# Reading an antibody's interface with an ACB domain

The target, from a eumetazoan ACB domain-containing protein: MEEEFKSAVDKINNLASKPSNEDLLEIYGLYKQATVGDCNTDRPGFFDQKNRAKWDSWNSKKGMSTEEAKQAYIKKANSL

The starting binder, an antibody Fv with heavy and light chains: VH: EVKLQESGGGLVQPGGSLKLSCATSGFDFDDYVMYWVRQTPEKRLEWVAYIGMFDIVTYYPDTVKGRFTISRDNAKNTLYLQMSRLKSEDTAMYYCARIPLLYAMDYWGQGTTVTVSS VL: DIVLTQSPSSLSASLGDTITITCHASQNNLLASSWYQQKPGNIPKLLIYKASTLHTGVPSRFSGSGSGTGFTLTISSLQPEDIATYYCQQGYSGRTTFGGGTKLEIK

The two are predicted to dock like this:
């Protein structure tokens, strides 16, 4: 699992074309859930829309176990 | 406007340490793989560190592995290179560069000079 | 690791000429192959990526091609501002290598 997760992270860094912003947000949220766990920070301020979207993606994964998040990350990375 | 600006270079004796910074603006730093690349006095370009979009994946050439550490602070839009146990062959202009895809370095900083001399 | 052999190391040409610079790689990874221009006193600039795709703002007299482990940069209708050193580059598995460079001069 851990080796497969690291391989999937490396795959995302070397894609032939840039993923959509929606896909990058999903990948970010799954990554944070997999490596940190449940979102534990305050939502960024209204004028910081970039970081709010990233935070929202991470916070939406709340309750997903580390192992579930790694599996979901691997599946998403392979679909790209 | 995309900007990258390195700082922290200088003159240091062999065995010394330096920490380089690369301040970025004008783009979403989190979405880019980043490299440190150096240019020797002989004008050769050499890669010295790679960091993925999220700071878990790093790579180094054997020439610097164990001596250099790349890191990033995505909240500050800043890339770092910690250099330790510096050698005379580490003397170079050090650039940071961003990679949108497939190792293509589309923007480079202006560089910061590191001189290692006894 | 990637071995990248760039030739020639220097080249002298006349205005209006067409010139070609060649890189041979130890492996076929054309999608991760790029060309850079470094004018005297300046930082490197990306010209071509994915072996043949022109970066935004690069004049159409620059072109790239590749087949197998070889890829080339061609400059047609050589202009005075093309005086520079040119570098090829190829990446693989987070690692990358630059060619030794080609210094282009106008005779």
């Amino acid at each position: 699992m851990e080796e497969e997760f690291k391989s999937a992270v490396d795959k995302i860094n070397n894609l032939a074309s840039k993923p959509s912003n929606e896909d990058l947000l999903e990948i970010y949220g799954l990554y944070k859930q997999a490596t940190v766990g449940d979102c534990n920070t305050d939502r960024p301020g209204f004028f910081d829309q970039k970081n709010r979207a990233k935070w929202d993606s991470w916070n939406s994964k709340k309750g997903m176990s580390t192992e579930e998040a790694k599996q979901a990350y691997i599946k998403k990375a392979n679909s790209l | 406007e995309v900007k990258l600006q390195e700082s922290g270079g200088g003159l240091v004796q062999p065995g010394g340490s330096l920490k380089l910074s690369c301040a970025t603006s004008g783009f979403d730093f989190d979405d880019y793989v980043m490299y440190w690349v150096r240019q020797t006095p002989e004008k050769r370009l050499e890669w010295v560190a790679y960091i993925g979009m999220f700071d878990i994946v790093t790579y180094y050439p054997d020439t610097v592995k164990g001596r250099f550490t790349i890191s990033r602070d995505n909240a500050k839009n800043t890339l770092y290179l910690q250099m330790s146990r510096l050698k005379s062959e580490d003397t170079a202009m050090y650039y940071c560069a961003r990679i949108p895809l497939l190792y293509a370095m589309d923007y480079w900083g202006q560089g910061t000079t590191v001189t290692v001399s006894s | 690791d990637i071995v990248l052999t760039q030739s020639p190391s220097s080249l002298s040409a006349s205005l209006g000429d067409t010139i070609t610079i060649t890189c041979h790689a130890s492996q076929n990874n054309l999608l991760a192959s790029s060309w850079y221009q470094q004018k005297p006193g300046n930082i490197p600039k990306l010209l071509i990526y994915k072996a043949s795709t022109l970066h935004t703002g690069v004049p159409s007299r620059f072109s790239g091609s590749g087949s197998g482990t070889g890829f080339t940069l061609t400059i047609s209708s050589l202009q005075p501002e093309d005086i520079a050193t040119y570098y090829c580059q190829q990446g693989y598995s987070g690692r990358t290598t630059f060619g030794g460079g080609t210094k282009l001069e106008i005779k």

Residues are numbered sequentially along each chain. Every structure here, and every verdict on binding, is computed rather than measured.

The site is mostly helical. Target Val9, Ile12, Ile27, Tyr28 and Tyr31 offer a hydrophobic surface to the antibody's CDR-H2 loop, with polar Asp10, Asn13 and Asn14 nearby. CDR-H3 meets a target loop at Leu15 and Ala16, while aspartates in CDR-H1 pair with target Lys50 and Lys54. Each round edits the current lead, which is initially the starting design.

## CDR-H3 and the target loop

Does changing heavy Leu102 to Asp help or hurt? It is predicted to hurt. The leucine rests against target Leu15 and Ala16, and the variant cannot be placed reliably on the target. A likely reason is that a charged group, which prefers water, is a poor substitute beside these nonpolar residues.

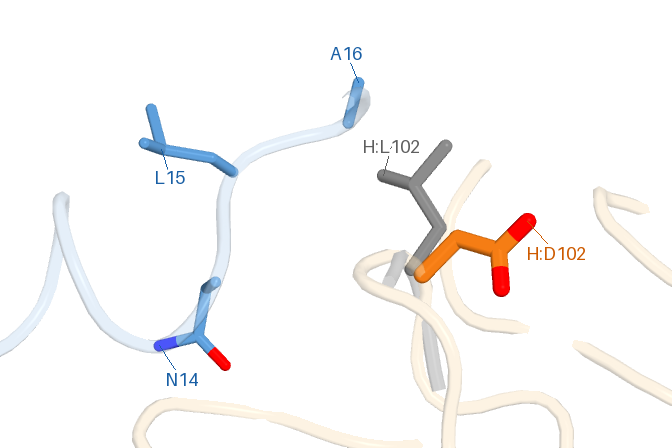
Heavy Leu102 to Asp beside target Asn14, Leu15 and Ala16, with the old side chain gray, the new one orange and target residues blue. Throughout, dashed lines are the polar contacts of just the one model drawn; a bond that most other predictions lack is treated as absent in the text.

## CDR-H1 and the target lysines

Which binds more strongly, the current lead or a variant with heavy Asp30 to Ser, Tyr50 to Met and Gly52 to Ser? The current lead, by prediction. Serine cannot keep Asp30's salt bridge to target Lys54, while heavy Tyr50 and Gly52 only graze the area around target Asn13. Losing the charge may matter, but the variant's position is uncertain and any of the edits could be responsible.

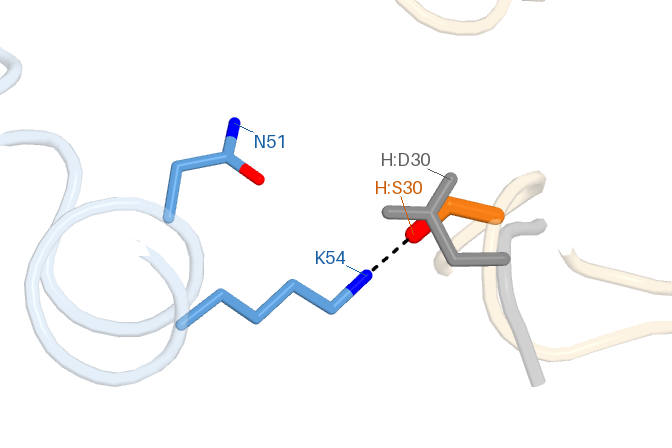
Heavy Asp30 to Ser, near target Asn51 and Lys54.

Imagine changing only heavy Asp28 to Glu: how would affinity compare? It is predicted to be lower. Asp28 lies against target Lys50 and forms a salt bridge with it. Glutamate keeps the charge and adds a carbon, so the extra reach may fit poorly, though there is no dependable structure to confirm this.

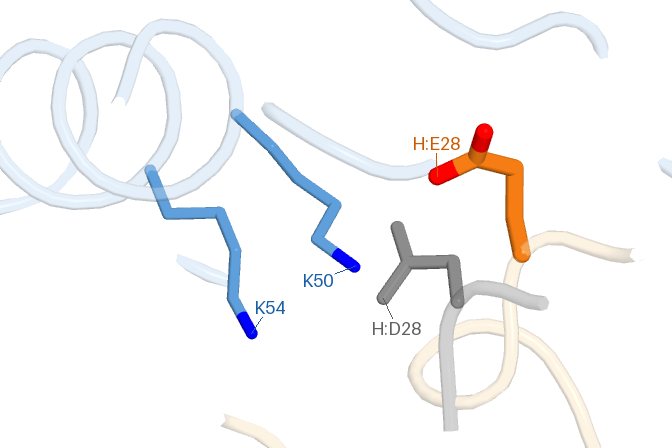
Heavy Asp28 to Glu, with target Lys50 and Lys54.

Is binding stronger or weaker with heavy Asp28 to Asn, Asp31 to Tyr and Ile56 to Phe? Neither: it is computed to be about equal, and the edits are not kept. Asn28 gives up the salt bridge to target Lys50, and Phe56 loses isoleucine's hold on target Val9 and Tyr31.

In exchange, heavy position 31 goes from skimming target Lys54 to packing against target Asn21, Leu24 and Leu25, with a backbone hydrogen bond to Lys18. Heavy Tyr32 also meets target Lys18, and heavy Asn77 hydrogen bonds to target Lys50. Gains and losses plausibly cancel.

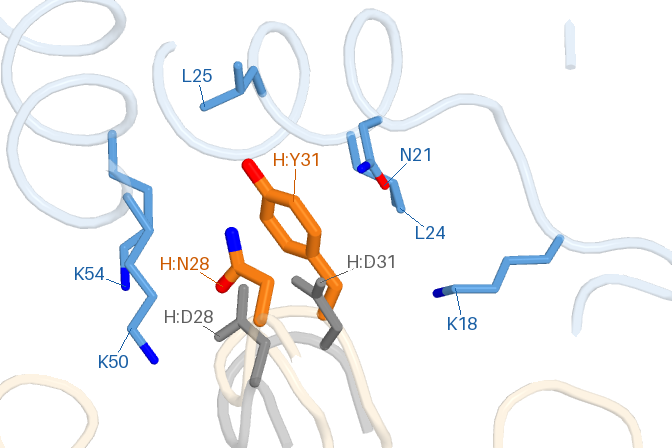
Heavy Asp31 to Tyr and Asp28 to Asn, among target Lys18, Asn21, Leu24, Leu25 and Lys50.

Do heavy Asp31 to His, Tyr32 to Phe and Met53 to Phe enhance binding? No, they reduce predicted binding. Asp31 and Tyr32 have little or no contact, but Met53 nestles against target Ile12 and Asn13, making a backbone hydrogen bond to the latter. A rigid ring may not fit where flexible methionine does, although this round neither isolates that edit nor yields a clear pose.

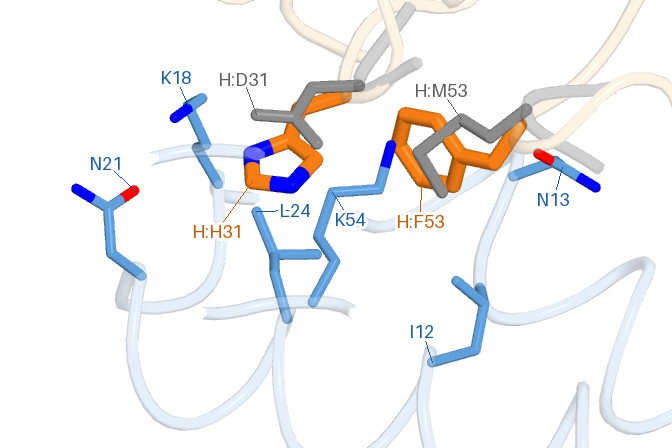
Heavy Met53 to Phe and Asp31 to His, with target Ile12, Asn13, Leu24 and Lys54.

Suppose you could order a variant with heavy Asp28 to Ser, Asp30 to Trp and Tyr32 to Phe: would it bind better or worse? Worse, the prediction says. Both aspartates lose the charge behind their salt bridges to target Lys50 and Lys54, while Tyr32 has no steady contact to lose. Weaker electrostatic attraction is a reasonable guess, with the new contacts unresolved.

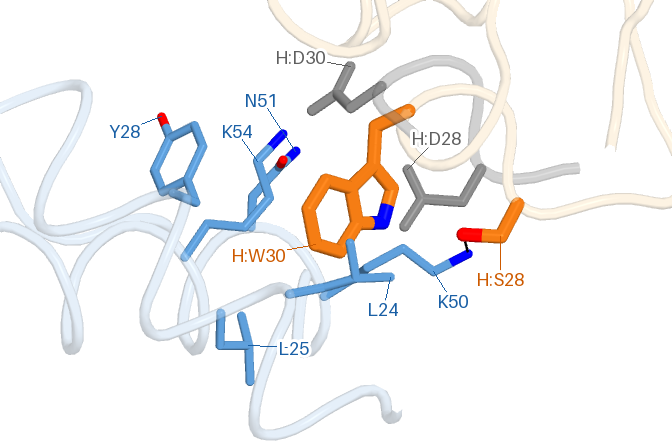
Heavy Asp30 to Trp and Asp28 to Ser, near target Tyr28, Lys50 and Lys54.

Does combining heavy Asp28 to Asn, Tyr32 to Phe and Tyr59 to Phe help or hurt? It hurts computed binding. Shapes hardly change, but the edits remove the charge that pairs with target Lys50 and the hydroxyl of Tyr59, which hydrogen bonds to target Asp10. These polar groups may matter together, though how the variant sits is unclear.

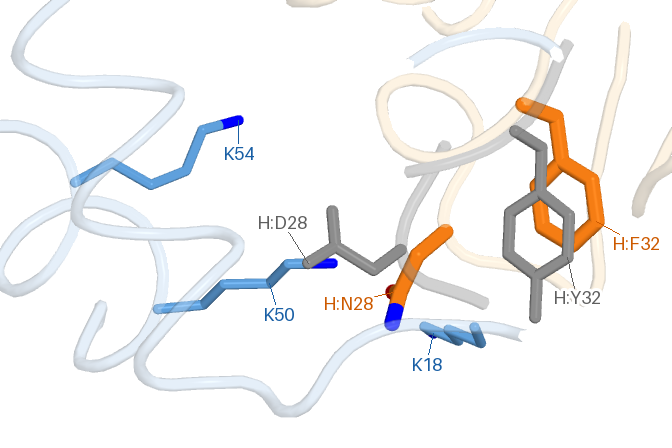
Heavy Asp28 to Asn and Tyr32 to Phe, with target Lys18, Lys50 and Lys54.

## Along the target's first helix

Rank heavy Tyr103 to Ser against the current lead, still the starting design: which binds more strongly? The lead is predicted to. Tyr103 hydrogen bonds to target Asn14, and the serine variant finds no convincing placement. Serine has a hydroxyl too, but lacks the ring's reach and bulk.

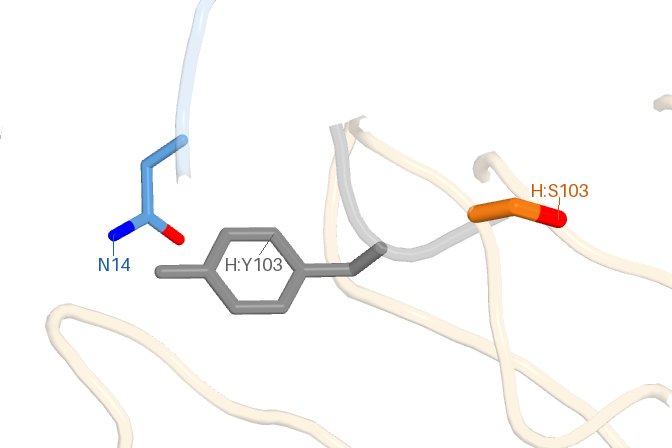
Heavy Tyr103 to Ser, beside target Asn14.

What happens to affinity if the only difference is heavy Val57 to Tyr? Modelled affinity falls. The compact valine sits against target Val9, and a large ring may crowd the helix there. That remains an inference, since the variant's geometry is unreliable.

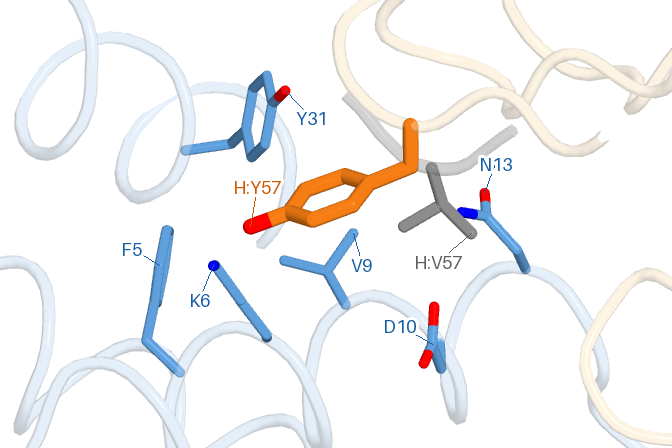
Heavy Val57 to Tyr, facing target Lys6, Val9, Asp10 and Asn13.

Which word fits heavy Tyr103 to Phe, stronger or weaker? Neither, as predicted binding is about equal, so the current lead stays. Phenylalanine loses the hydrogen bond and only brushes target Asn14. Taken with the serine result, this suggests that the ring matters more than the hydroxyl.

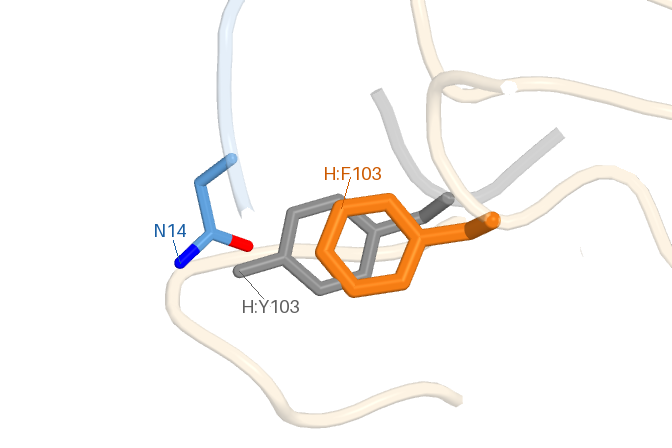
Heavy Tyr103 to Phe, beside target Asn14.

## Around target Leu24 and Tyr28

Do heavy Asp30 to Glu, Asp31 to Phe and Pro100 to Leu enhance binding? Yes, predicted binding improves greatly, and this variant becomes the current lead. Glu30 keeps the salt bridge to target Lys54 and now leans on target Tyr28. Where Asp31 hardly reached the target, Phe31 lies against target Leu24, Tyr28 and Lys54. Those residues suit an aromatic ring, since even lysine has a long nonpolar stem.

Heavy Leu100 makes no lasting contact, just like the proline. Elsewhere, light Lys50 gains a hydrogen bond to the backbone of target Ala16, and heavy Asp28 loses its salt bridge to target Lys50. The new packing is an attractive explanation, but the credit belongs to the edits as a set.

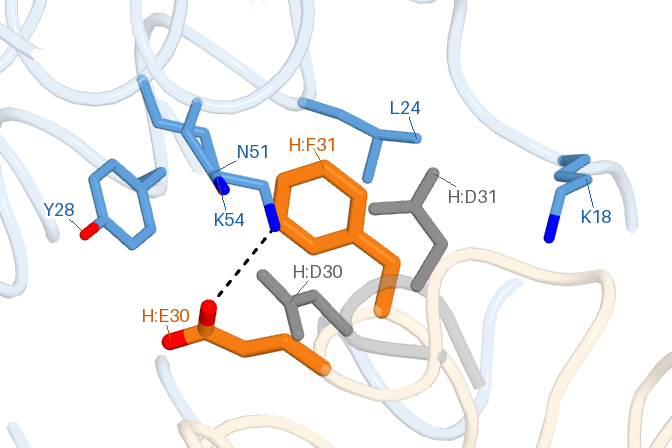
Heavy Asp31 to Phe and Asp30 to Glu, with target Leu24, Tyr28 and Lys54.

## CDR-H2 around target Val9

If you ordered heavy Ile56 to Trp on this lead, should you expect better or worse binding? Worse; computed binding drops. Tryptophan keeps isoleucine's partners, target Val9 and Tyr31, and adds target Ile27, Tyr28 and Tyr73. Heavy Asp28 regains its salt bridge, and heavy Met53 gains packing on target Asn13.

However, heavy Tyr59 no longer packs against target Asp10, and light Lys50 loses its hydrogen bond to target Ala16. Making room for the ring may shift the antibody at a cost that the extra contacts do not repay.

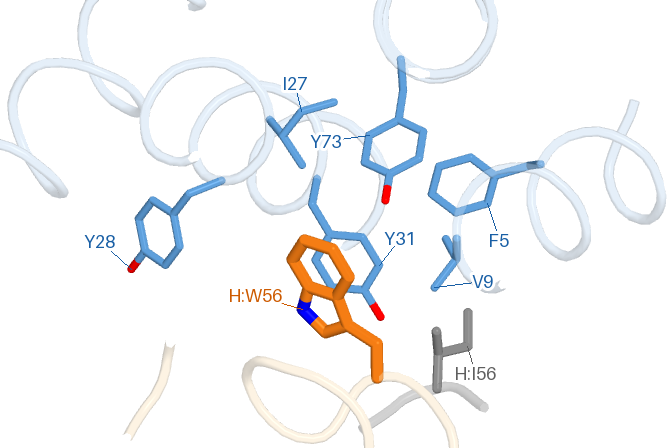
Heavy Ile56 to Trp, among target Val9, Ile27, Tyr28, Tyr31 and Tyr73.

Does heavy Val57 to Pro help or hurt? It is predicted to help, and joins the current lead. Valine presses on target Val9 and Asp10, whereas proline only skims them and target Asn13. Heavy Tyr59 also loses its packing against target Asp10. The contacts do not explain the gain; perhaps proline's restricted backbone holds the loop in a useful shape.

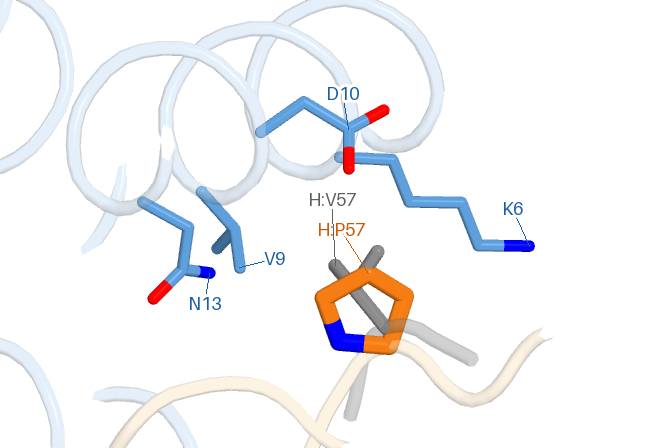
Heavy Val57 to Pro, near target Lys6, Val9, Asp10 and Asn13.

With Pro57 in place, which binds more strongly, heavy Ile56 to Trp or the current lead? The variant is predicted to be stronger, and is carried forward. Isoleucine contacts target Val9 and Tyr31, but this time tryptophan lies along the first helix, covering target Phe5, Lys6 and Val9. The two tryptophan variants differ only at heavy position 57, so the proline appears to change where its neighbor's ring can settle.

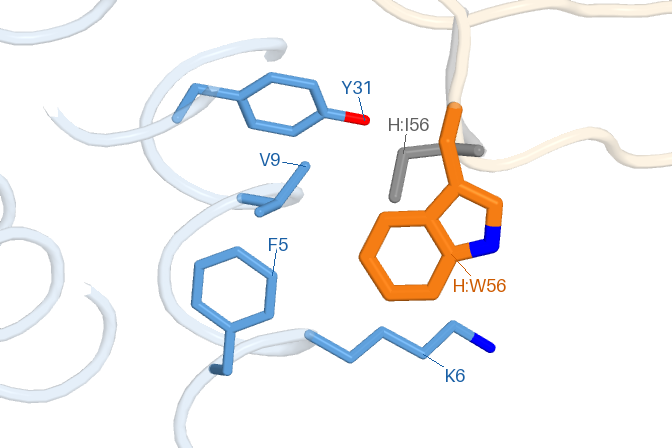
Heavy Ile56 to Trp, with target Phe5, Lys6, Val9 and Tyr31.

Picture this lead with heavy Phe54 to Leu, Pro57 to Lys and Leu102 to Thr: how does affinity compare? It is predicted to be far lower, with no trustworthy bound arrangement. The edits remove the ring that sits against target Ile27, Tyr28 and Tyr31, replace proline with a flexible positive residue near target Lys6, and shrink the hydrophobic partner of target Leu15 and Ala16. Each could contribute.

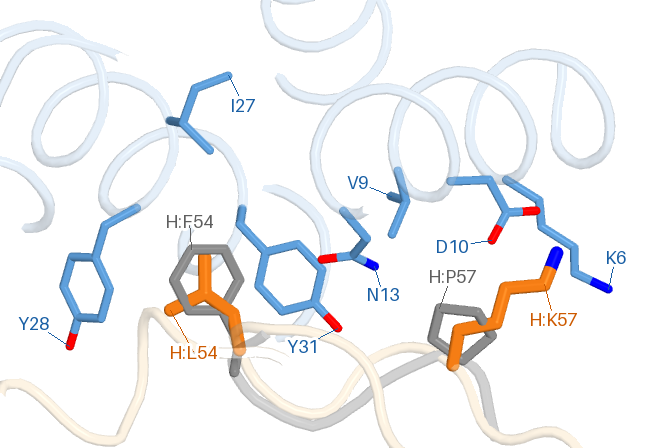
Heavy Phe54 to Leu and Pro57 to Lys, laid onto the earlier design's pose, near target Lys6, Val9, Ile27, Tyr28 and Tyr31.

## CDR-H1 opposite target Asn13

Stronger or weaker: which describes heavy Val33 to Tyr? Much weaker, by prediction, so valine stays. Valine rests on target Asn13, while tyrosine packs against target Ile12 and Asn13 and hydrogen bonds to their backbone. Meanwhile, heavy Trp56 loses contact with target Phe5. The larger residue may push the interface out of register, though the contacts alone hardly explain so large a drop.

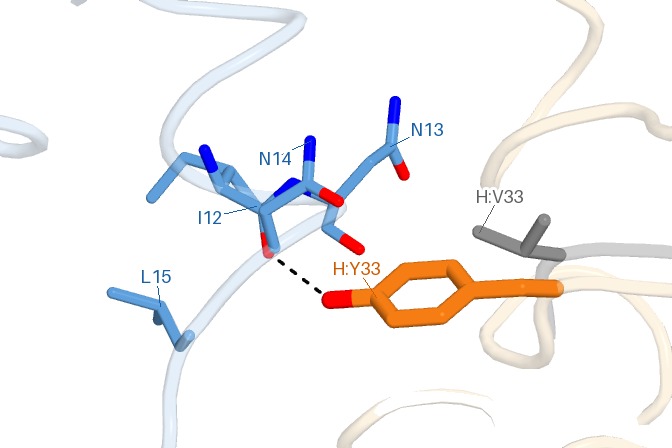
Heavy Val33 to Tyr, beside target Ile12, Asn13, Asn14 and Leu15.

## The whole interface

The best design carries heavy Asp30 to Glu, Asp31 to Phe, Ile56 to Trp, Val57 to Pro and Pro100 to Leu, and is predicted to bind far better than the start.

Its sequence: VH: EVKLQESGGGLVQPGGSLKLSCATSGFDFEFYVMYWVRQTPEKRLEWVAYIGMFDWPTYYPDTVKGRFTISRDNAKNTLYLQMSRLKSEDTAMYYCARILLLYAMDYWGQGTTVTVSS VL: DIVLTQSPSSLSASLGDTITITCHASQNNLLASSWYQQKPGNIPKLLIYKASTLHTGVPSRFSGSGSGTGFTLTISSLQPEDIATYYCQQGYSGRTTFGGGTKLEIK

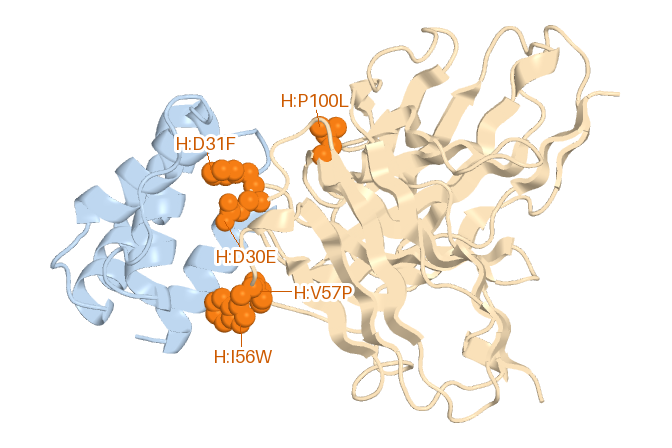
The final complex, with the target pale blue, the binder pale orange and side chains that differ from the start as orange spheres.

The predictions favor a binder that covers this target's hydrophobic surface with well-placed rings: heavy Phe31 against target Leu24 and Tyr28, heavy Phe54 against target Ile27, Tyr28 and Tyr31, and heavy Trp56 along the first helix. Trp56 is favored only alongside Pro57, and the support for Phe31 comes together with Glu30 and Leu100.

Around those rings, they favor acidic heavy residues 28 and 30 near target Lys54, flexible heavy Met53 by target Ile12, nonpolar heavy Leu102 on the target loop, and an aromatic residue at heavy 103. Hydrogen bonds from heavy Tyr59 to target Asp10 and from light Lys50 to target Ala16 accompany this packing.

They disfavor bulky tyrosine at heavy 33 or 57, the longer glutamate at 28, aspartate at 102 and serine at 103. On this surface, a larger side chain seems to pay only when the rest of the interface can stay comfortably seated.